Reshaping a minibinder against a DUF1795 protein

The starting design is a 79-residue minibinder that lays its first strand alongside a strand of its target, a DUF1795 domain-containing protein from Actinomycetes.

Target sequence: MATSMPVPIEFRLPEGWQAAKPDEVGAPGAAFVALHPTSQVPGFTTNITIDGEVRSDEISLVEVAEESVTNLAEASRGVAVSDRREIGSADAPGLTQLLTVSAVIGETTRELVQCQVYLAMPDERDPGVRAVVRLAMTAPSEQFDSVRADFQEFVSTVRAGSSGDSGTPGDSSSPSG

Starting design: QVRPDWIIRIYFYRREGVDVNRPEPLDMFVVFYDADGNVVLDSDVEYYADGDPDSEEAEELREQFAPEEAAWRARYRRR

Backbone model:
């Protein structure tokens, strides 16, 4: 039996995006993958990925973001950070960053843009650690502007709620319909 | 195919006995819900926790998260 879980996340996919099995599409380290098939170019399909890990609460989201850049740089021909912003609050920290990546795909190098959103969710049962969830969209640089709004829509649907109201029986009034 | 009005939930968890002092990936369980809040079992949309949605492992994960899922469904139906 698993011992703890901060909270689930929920989201919707924008129109035109389809869920895929990570291991069937070459992304076995992700928890969830969605593809945008109409943005496919040879050897690469624009995608959204979600993954998560446990981190000590002593590790800042800036440090997590810098680790991601280091890892991408080791696996590519180069990475540049074009934007990084801390967001959210002390109780629900987040971070966004925008990366350009020169990736080797097959025999060619492709210029990709990756937009990342990090969310930290403390574990109430174990306050020295927290879940860090990463949402990322990766697209060829020439297609990024055409899918940027889709990623913004996707992120706007994400709820990383607290467990505070779960399980409360409802005498609370519901909004109608 | 996933429709825009479907809700997807990922339940992140740590298995018992995992050493949380080492950086480790969270395990996850993915559920798709239609617009009415029902679990989708369509063969075109697959659960995404460790592969097989009918495995004993997937059933144990559902049981672990069932109270949280029930609370979410109750809130969703009120909206």
């Amino acid at each position: 039996m698993a011992t703890s879980m901060p909270v689930p996340i929920e989201f919707r996919l924008p129109e035109g995006w389809q869920a895929a099995k990570p291991d069937e599409v070459g992304a076995p380290g992700a928890a969830f993958v969605a593809l945008h098939p109409t943005s496919q170019v040879p050897g690469f399909t624009t995608n959204i990925t979600i993954d998560g890990e446990v981190r000590s609460d002593e590790i800042s989201l800036v440090e997590v973001a810098e680790e991601s850049v280091t890892n991408l740089a080791e696996a590519s021909r180069g990475v540049a950070v074009s934007d990084r912003r801390e967001i959210g609050s002390a109780d629900a920290p987040g971070l966004t960053q925008l990366l350009t990546v020169s990736a080797v795909i097959g025999e060619t190098t492709r210029e990709l843009v990756q937009c990342q959103v990090y969310l930290a969710m403390p574990d109430e049962r174990d306050p020295g650690v927290r879940a860090v969830v990463r949402l990322a969209m990766t697209a060829p640089s020439e297609q990024f502007d055409s899918v940027r709004a889709d990623f913004q829509e996707f992120v706007s649907t994400v709820r990383a709620g607290s467990s505070g109201d779960s399980g409360t029986p409802g005498d609370s009034s519901s909004p109608s319909g | 195919q996933v429709r825009p009005d479907w809700i997807i939930r990922i339940y992140f968890y740590r298995r018992e006995g995992v050493d949380v002092n080492r950086p480790e990936p969270l395990d996850m369980f993915v559920v798709f819900y239609d617009a009415d809040g029902n679990v989708v079992l369509d063969s075109d949309v697959e659960y995404y926790a460790d592969g097989d949605p009918d495995s004993e492992e997937a059933e144990e994960l559902r049981e672990q998260f069932a109270p949280e899922e029930a609370a979410w469904r109750a809130r969703y139906r009120r909206r």

Binder Ile8 and Ile10 form backbone hydrogen bonds with target Phe11 and Ile9. Together with binder Phe12, they cover a hydrophobic patch that includes target Phe11, Phe32, Ile50 and Val133. A binder loop pairs with target Gly52 and Val54, while the binder's helix touches target Ala2, Pro8 and Glu10. All structures and binding effects here are computed, not measured, and may be mistaken. Each trial makes substitutions in the working design, the best binder so far, and is compared with it.

Trial 1 combines P4D, R9P and E68D. Binder Pro4 touches target Glu15, Arg9 forms a salt bridge with target Glu10, and Glu68 rests on target Pro8. The variant is predicted to bind far more weakly and has no reliable pose. Proline probably distorts the pairing strand as well as removing the salt bridge, though its effect is not isolated.

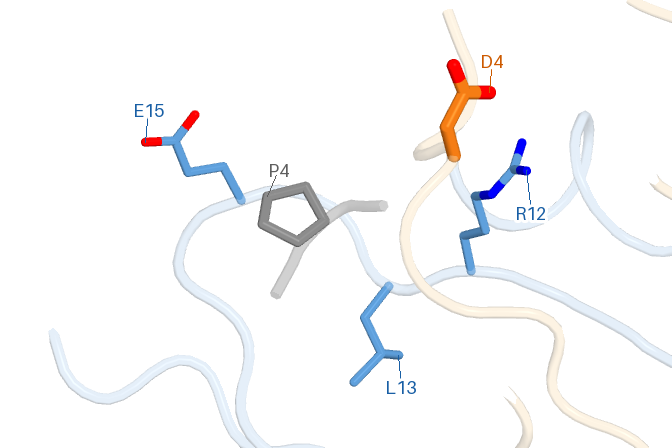
P4D overlaid on the earlier pose near target Arg12, Leu13 and Glu15, with the old side chain gray, the new one orange and target residues blue. These views use one predicted model apiece and draw its polar contacts as dashes; the discussion ignores those that don't recur across predictions.

Trial 2 makes W6Y and F65L. Binder Trp6 grazes target Phe11 and Arg12, and binder Phe65 has no lasting contact. Predicted binding is about the same. The replacements are just as peripheral, which may explain why, and neither is kept.

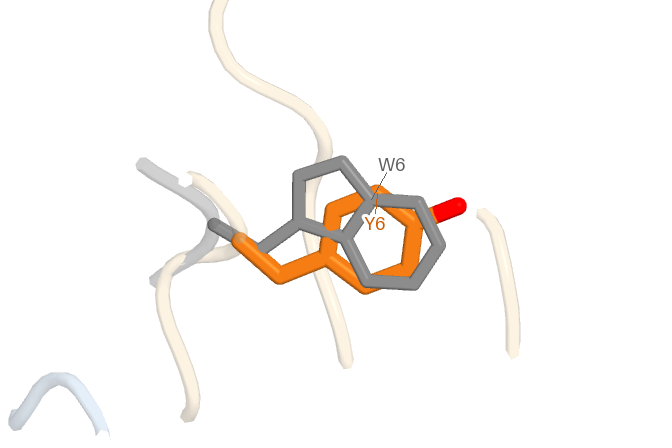
W6Y, with no target residue near enough to draw.

Trial 3 pairs I8W with E46I. Binder Ile8 sits against target Phe11, Leu13 and Phe32, while Glu46 brushes target Lys21. This design is predicted to bind more weakly. Its placement is uncertain, but tryptophan may be too bulky for the space isoleucine fills.

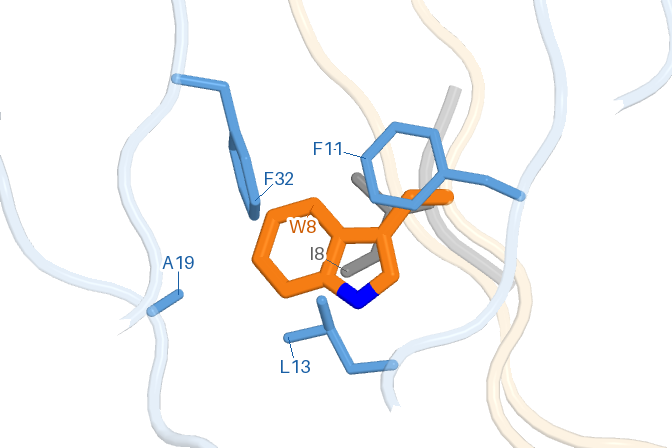
I8W among target Phe11, Leu13, Ala19 and Phe32.

Trial 4 introduces I10Q and F32E. Binder Ile10 contacts target Phe11 and Ile50, and binder Phe32 contacts target Ala19 and Phe32. The result is predicted to bind far more weakly, with no dependable pose. Both substitutions put polar groups against a hydrophobic surface, where shedding their water is likely to be costly.

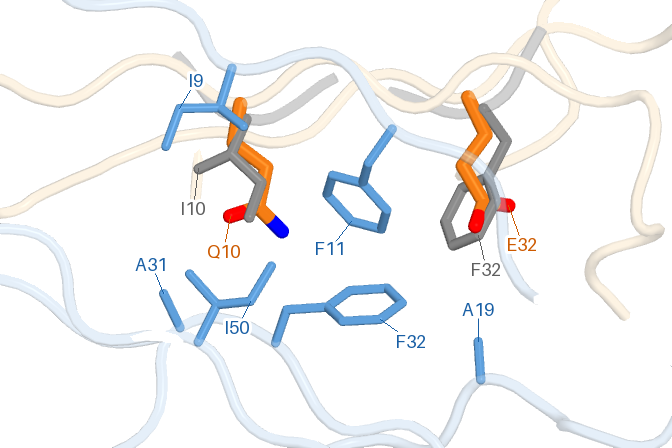
I10Q and F32E with target Phe11, Ala19, Phe32 and Ile50.

Trial 5 brings together R9H, E68Q and W72Q. Binder Arg9 and Trp72 both bond to target Glu10, and Glu68 touches target Pro8. Predicted to bind far more tightly, this becomes the working design. The pose shifts: His9 hydrogen-bonds to target Glu10, but Gln68 now bonds to target Thr49, and Gln72 to target Arg134 and the Gly29 backbone. Binder Leu61 settles on target Val25 and Leu35. Glutamine both donates and accepts hydrogen bonds, which may suit the helix's new seat, although the three effects cannot be separated.

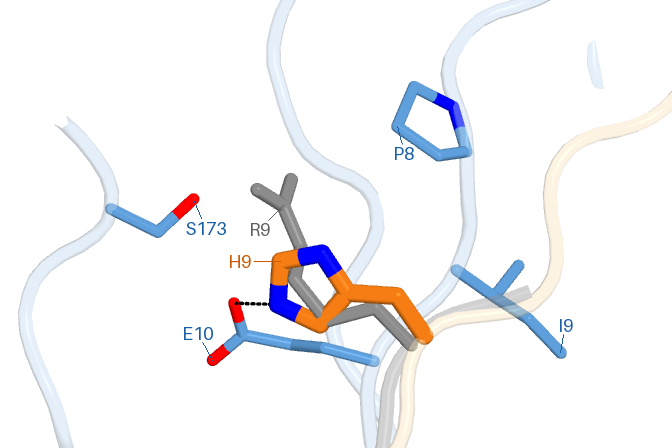
R9H beside target Pro8, Ile9 and Glu10.

Trial 6 makes I8K, Y11H and Q64D. Binder Ile8 occupies the hydrophobic patch, Tyr11 touches target Pro8 and Gly167, and Gln64 now lies on target Phe44, Thr45 and Ile105. The prediction is for far weaker binding, and no clear pose emerges. Burying lysine's charge in the patch is one plausible cause.

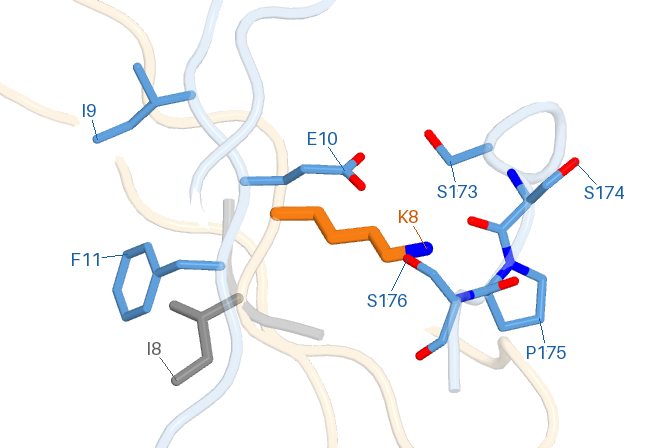
I8K overlaid on the earlier pose near target Ile9, Glu10 and Phe11.

Trial 7 combines M28F, P67D and R75K. Binder Met28 touches target Ala31, Pro67 skims target Ala75, and Arg75 forms salt bridges with target Asp51 and Glu53. The combination is predicted to bind more weakly. Phe28 still meets target Ala31, Asp67 rests on target Ala75, and Lys75 keeps both bridges but loses its packing against target Glu53. Contacts elsewhere come and go, leaving no clear explanation.

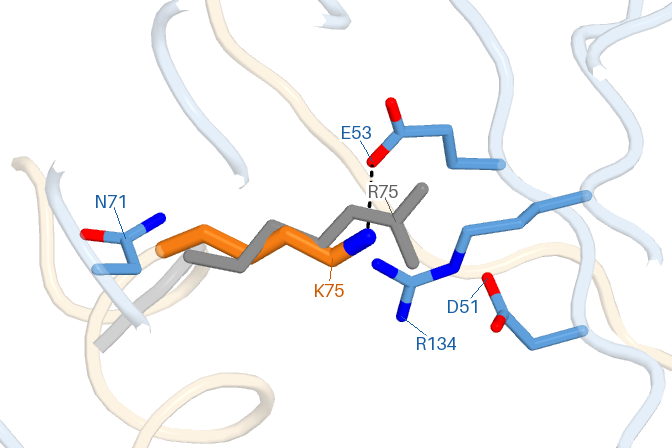
R75K with target Asp51, Glu53, Asn71 and Arg134.

Trial 8 tests F29L and R73V. Binder Phe29 touches target Pro169, while binder Arg73 has no steady partner. The variant is predicted to bind far more weakly and cannot be placed reliably. So little contact hardly explains this. The binder's own fold may suffer, since valine is a poor helix former.

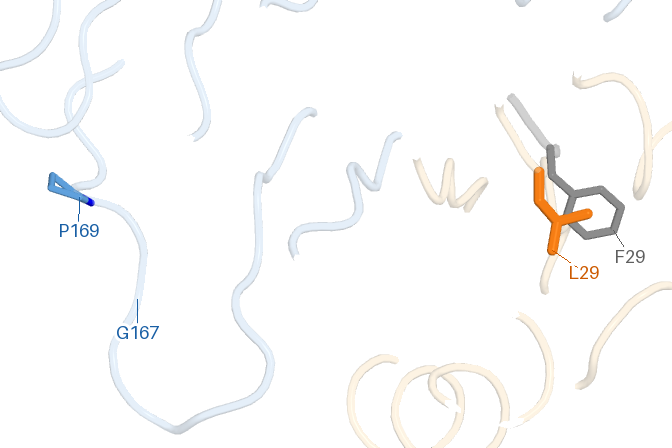
F29L near target Gly167 and Pro169.

Trial 9 introduces Y11N, Q68Y and R73L. Binder Tyr11 lies on target Pro8 and Gly167, Gln68 bonds to target Thr49, and binder Arg73 lacks a steady contact. Binding is predicted to weaken. Tyr68 spreads over target Ala27, Gly29, Ala30 and Thr49 and bonds to target Asp51, but Asn11 scarcely reaches target Pro8. Losing the ring at position 11, or the arginine at 73, may outweigh the added contacts.

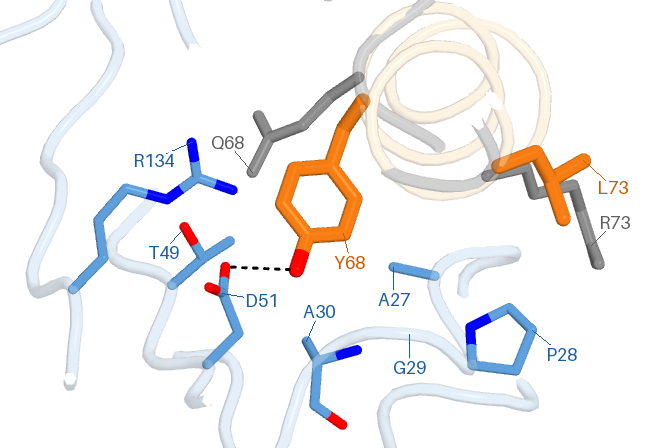
Q68Y and R73L with target Ala27, Gly29, Ala30, Thr49 and Asp51.

Trial 10 makes H9R and A70E. Binder His9 hydrogen-bonds to target Glu10, and Ala70 just reaches target Ala75. The design is predicted to bind more tightly, and both substitutions carry forward. Arg9 regains its salt bridge to target Glu10 and its contact with target Pro8, while Glu70 leans on target Ala75. The restored charge pair plausibly helps, suggesting that the gain in trial 5 comes from the helix substitutions.

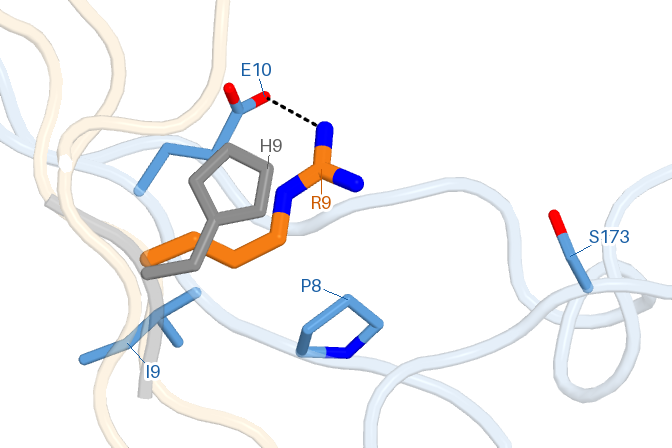
H9R beside target Pro8, Ile9 and Glu10.

Trial 11 combines D5H, D42N and A71S. Binder Asp5 grazes target Arg12, Asp42 forms a salt bridge with target Lys21, and Ala71 nestles against target Asn71 and Leu72. This variant is predicted to bind far more weakly. The pose moves, His5 stays marginal, and Asn42 and Ser71 disengage. Binder Tyr47 also leaves target Ala19 through Lys21. Either the lost charge or a hydroxyl at a snug helix contact could be responsible.

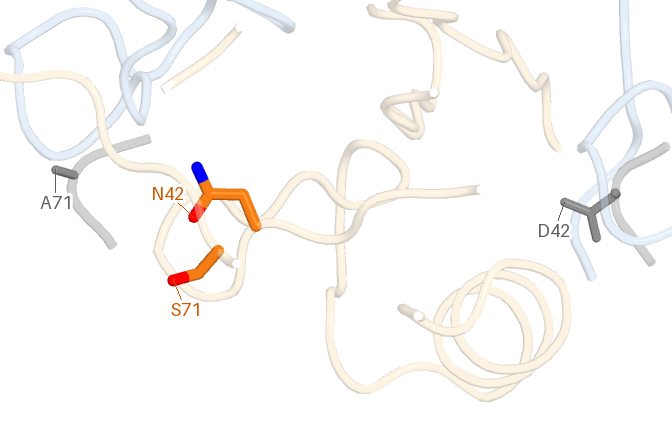
A71S and D42N, with the old binder overlaid on the new pose and no target residue near enough to draw.

Trial 12 pairs E63M with F65N. Binder Glu63 brushes target Ile105 and Gly106, while Phe65 rests on target Val25, Ala27, Leu35 and Asn47. Far weaker binding is predicted. Neither new residue holds a contact, the pose shifts, and binder Tyr48 loses its backbone bond to target Ala19. Phe65, replaceable by leucine in the starting pose, seems to have become a hydrophobic anchor since the helix moved.

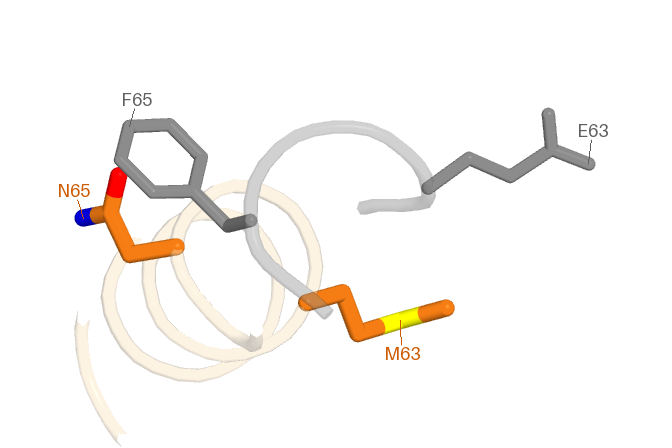
F65N and E63M, with the old binder overlaid on the new pose and no target residue within drawing range.

Trial 13 makes I10V, E46M and Q64N. Binder Ile10 contacts target Ile9, Phe11 and Ile50, Glu46 has a backbone hydrogen bond to target Gln18, and Gln64 engages target Phe44, Thr45 and Ile105. Predicted binding hardly changes, so the working design stands. Val10 keeps the strand pairing with less packing, Met46 loses contact, and Asn64 bonds to the backbone of target Gly43 and Thr45. Similar chemistry at positions 10 and 64 apparently suffices, though gains could be masking losses.

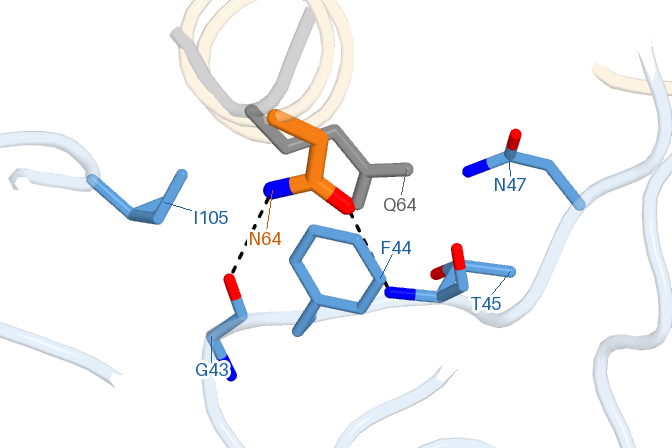
Q64N near target Gly43, Phe44, Thr45 and Ile105.

Trial 14 introduces E24H and M28P. Binder Glu24 pairs through its backbone with target Val54, and Met28 touches target Ala31, Asp51 and Gly52. The variant is predicted to bind more tightly and becomes the working design. His24 keeps the backbone bond and adds packing against target Val54. Pro28 touches only target Ala31, while binder Phe12 gains target Ala31 and Asp51 but loses target Met5. The histidine contact may help, as may the room left by a compact proline.

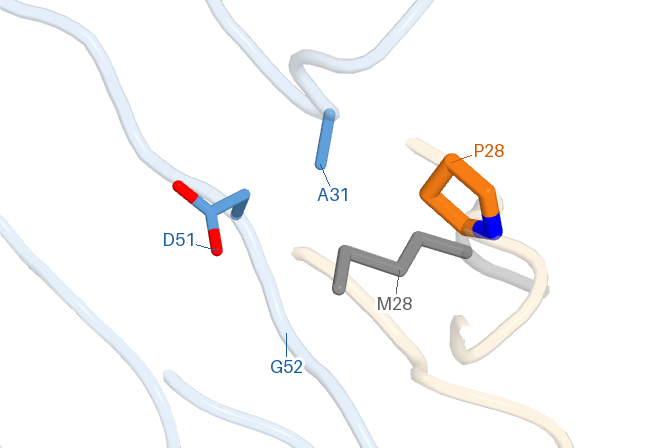
M28P beside target Ala31, Asp51 and Gly52.

Trial 15 tests L61F and Q64K. Binder Leu61 sits on target Val25 and Leu35, and Gln64 touches target Phe44 and bonds to the target's Thr45 backbone. The result is predicted to bind far more weakly. Both positions lose contact, and binder Phe65 lifts off target Val25 and Leu35. A bulkier ring, or a charge replacing an amide, probably unseats this stretch of helix.

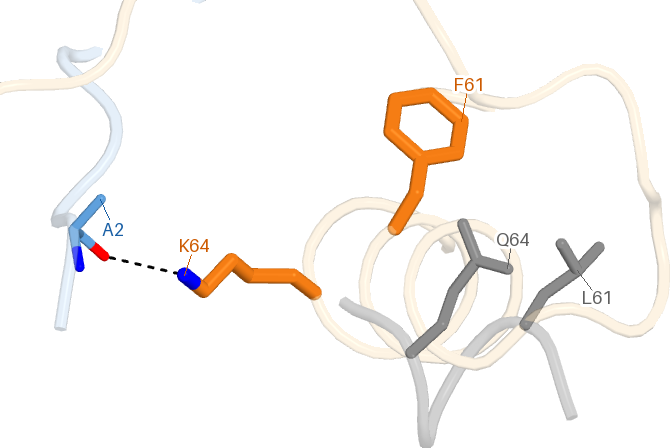
Q64K and L61F with target Ala2, the old binder overlaid on the new pose.

Trial 16 combines R9S and E70I. Binder Arg9 engages target Pro8 and Glu10, and Glu70 touches target Ala75. Binding is predicted to be far weaker. Ser9 hardly reaches the target, Ile70 has no stable contact, and the shifted pose breaks binder Asp42's bridge to target Lys21. Serine is probably too short to hold target Glu10 as arginine and histidine do, though Ile70 may share the blame.

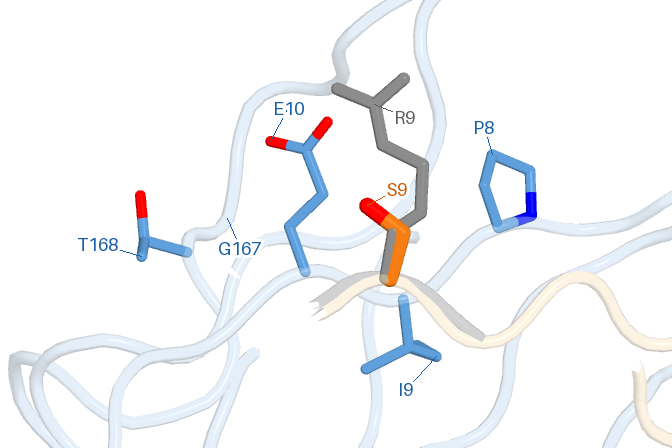
R9S near target Pro8, Ile9 and Glu10.

Trial 17 makes I10F and A71F. Binder Ile10 fits among target Ile9, Phe11, Ala31, Phe32 and Ile50, and Ala71 meets target Asn71 and Leu72. This design is predicted to bind far more weakly. Phe10 keeps its backbone bond but loses target Phe11 and Phe32, while Phe71 reaches target Leu72, Ala103, Ile105 and Leu112. The large rings may wedge apart surfaces that already fit closely.

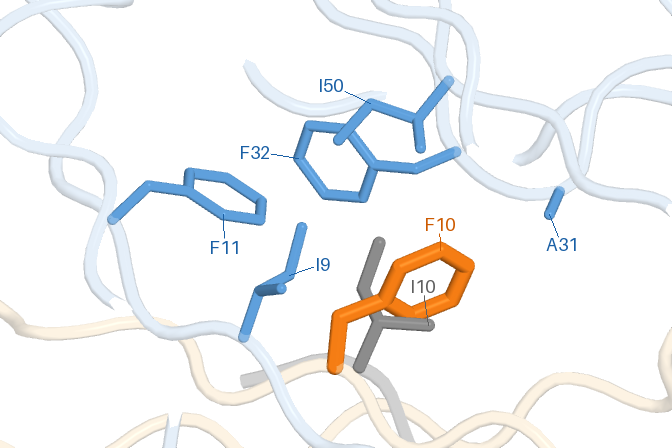
I10F among target Ile9, Phe11, Ala31, Phe32 and Ile50.

The best design overall is the one from trial 14. It carries E24H, M28P, E68Q, A70E and W72Q, and is predicted to bind far more tightly than the start.

Final design: QVRPDWIIRIYFYRREGVDVNRPHPLDPFVVFYDADGNVVLDSDVEYYADGDPDSEEAEELREQFAPQEEAQRARYRRR

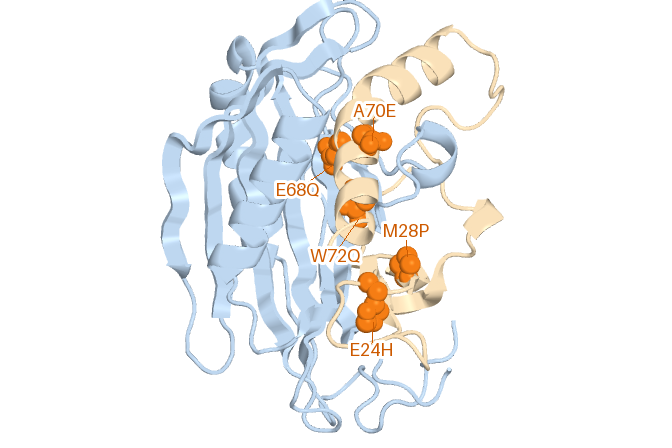
The final complex, with the target pale blue, the binder pale orange and side chains that differ from the start as orange spheres.

Against this target, the predictions favor a paired strand supported by a closely seated helix, although every preference is inferred from grouped substitutions. On the binder's strand, they favor medium-sized aliphatic residues, with isoleucine at 8 and isoleucine or valine at 10, facing target Phe11 and its neighbors. Arginine at 9 complements target Glu10, and aromatic rings at 11 and 12 extend the packing. Elsewhere, they favor histidine at 24 together with proline at 28, and an acid at 42 for target Lys21.

Along the binder's helix, the predictions favor Leu61 and Phe65 over target Val25 and Leu35, neutral amides at 64, 68 and 72 for hydrogen bonding, glutamate at 70, a small alanine at 71, and arginine at 75 beside target Asp51 and Glu53. They disfavor polar or charged groups on the hydrophobic patches, large rings at 8, 10, 61 or 71, proline or serine at 9, and either charge at 64.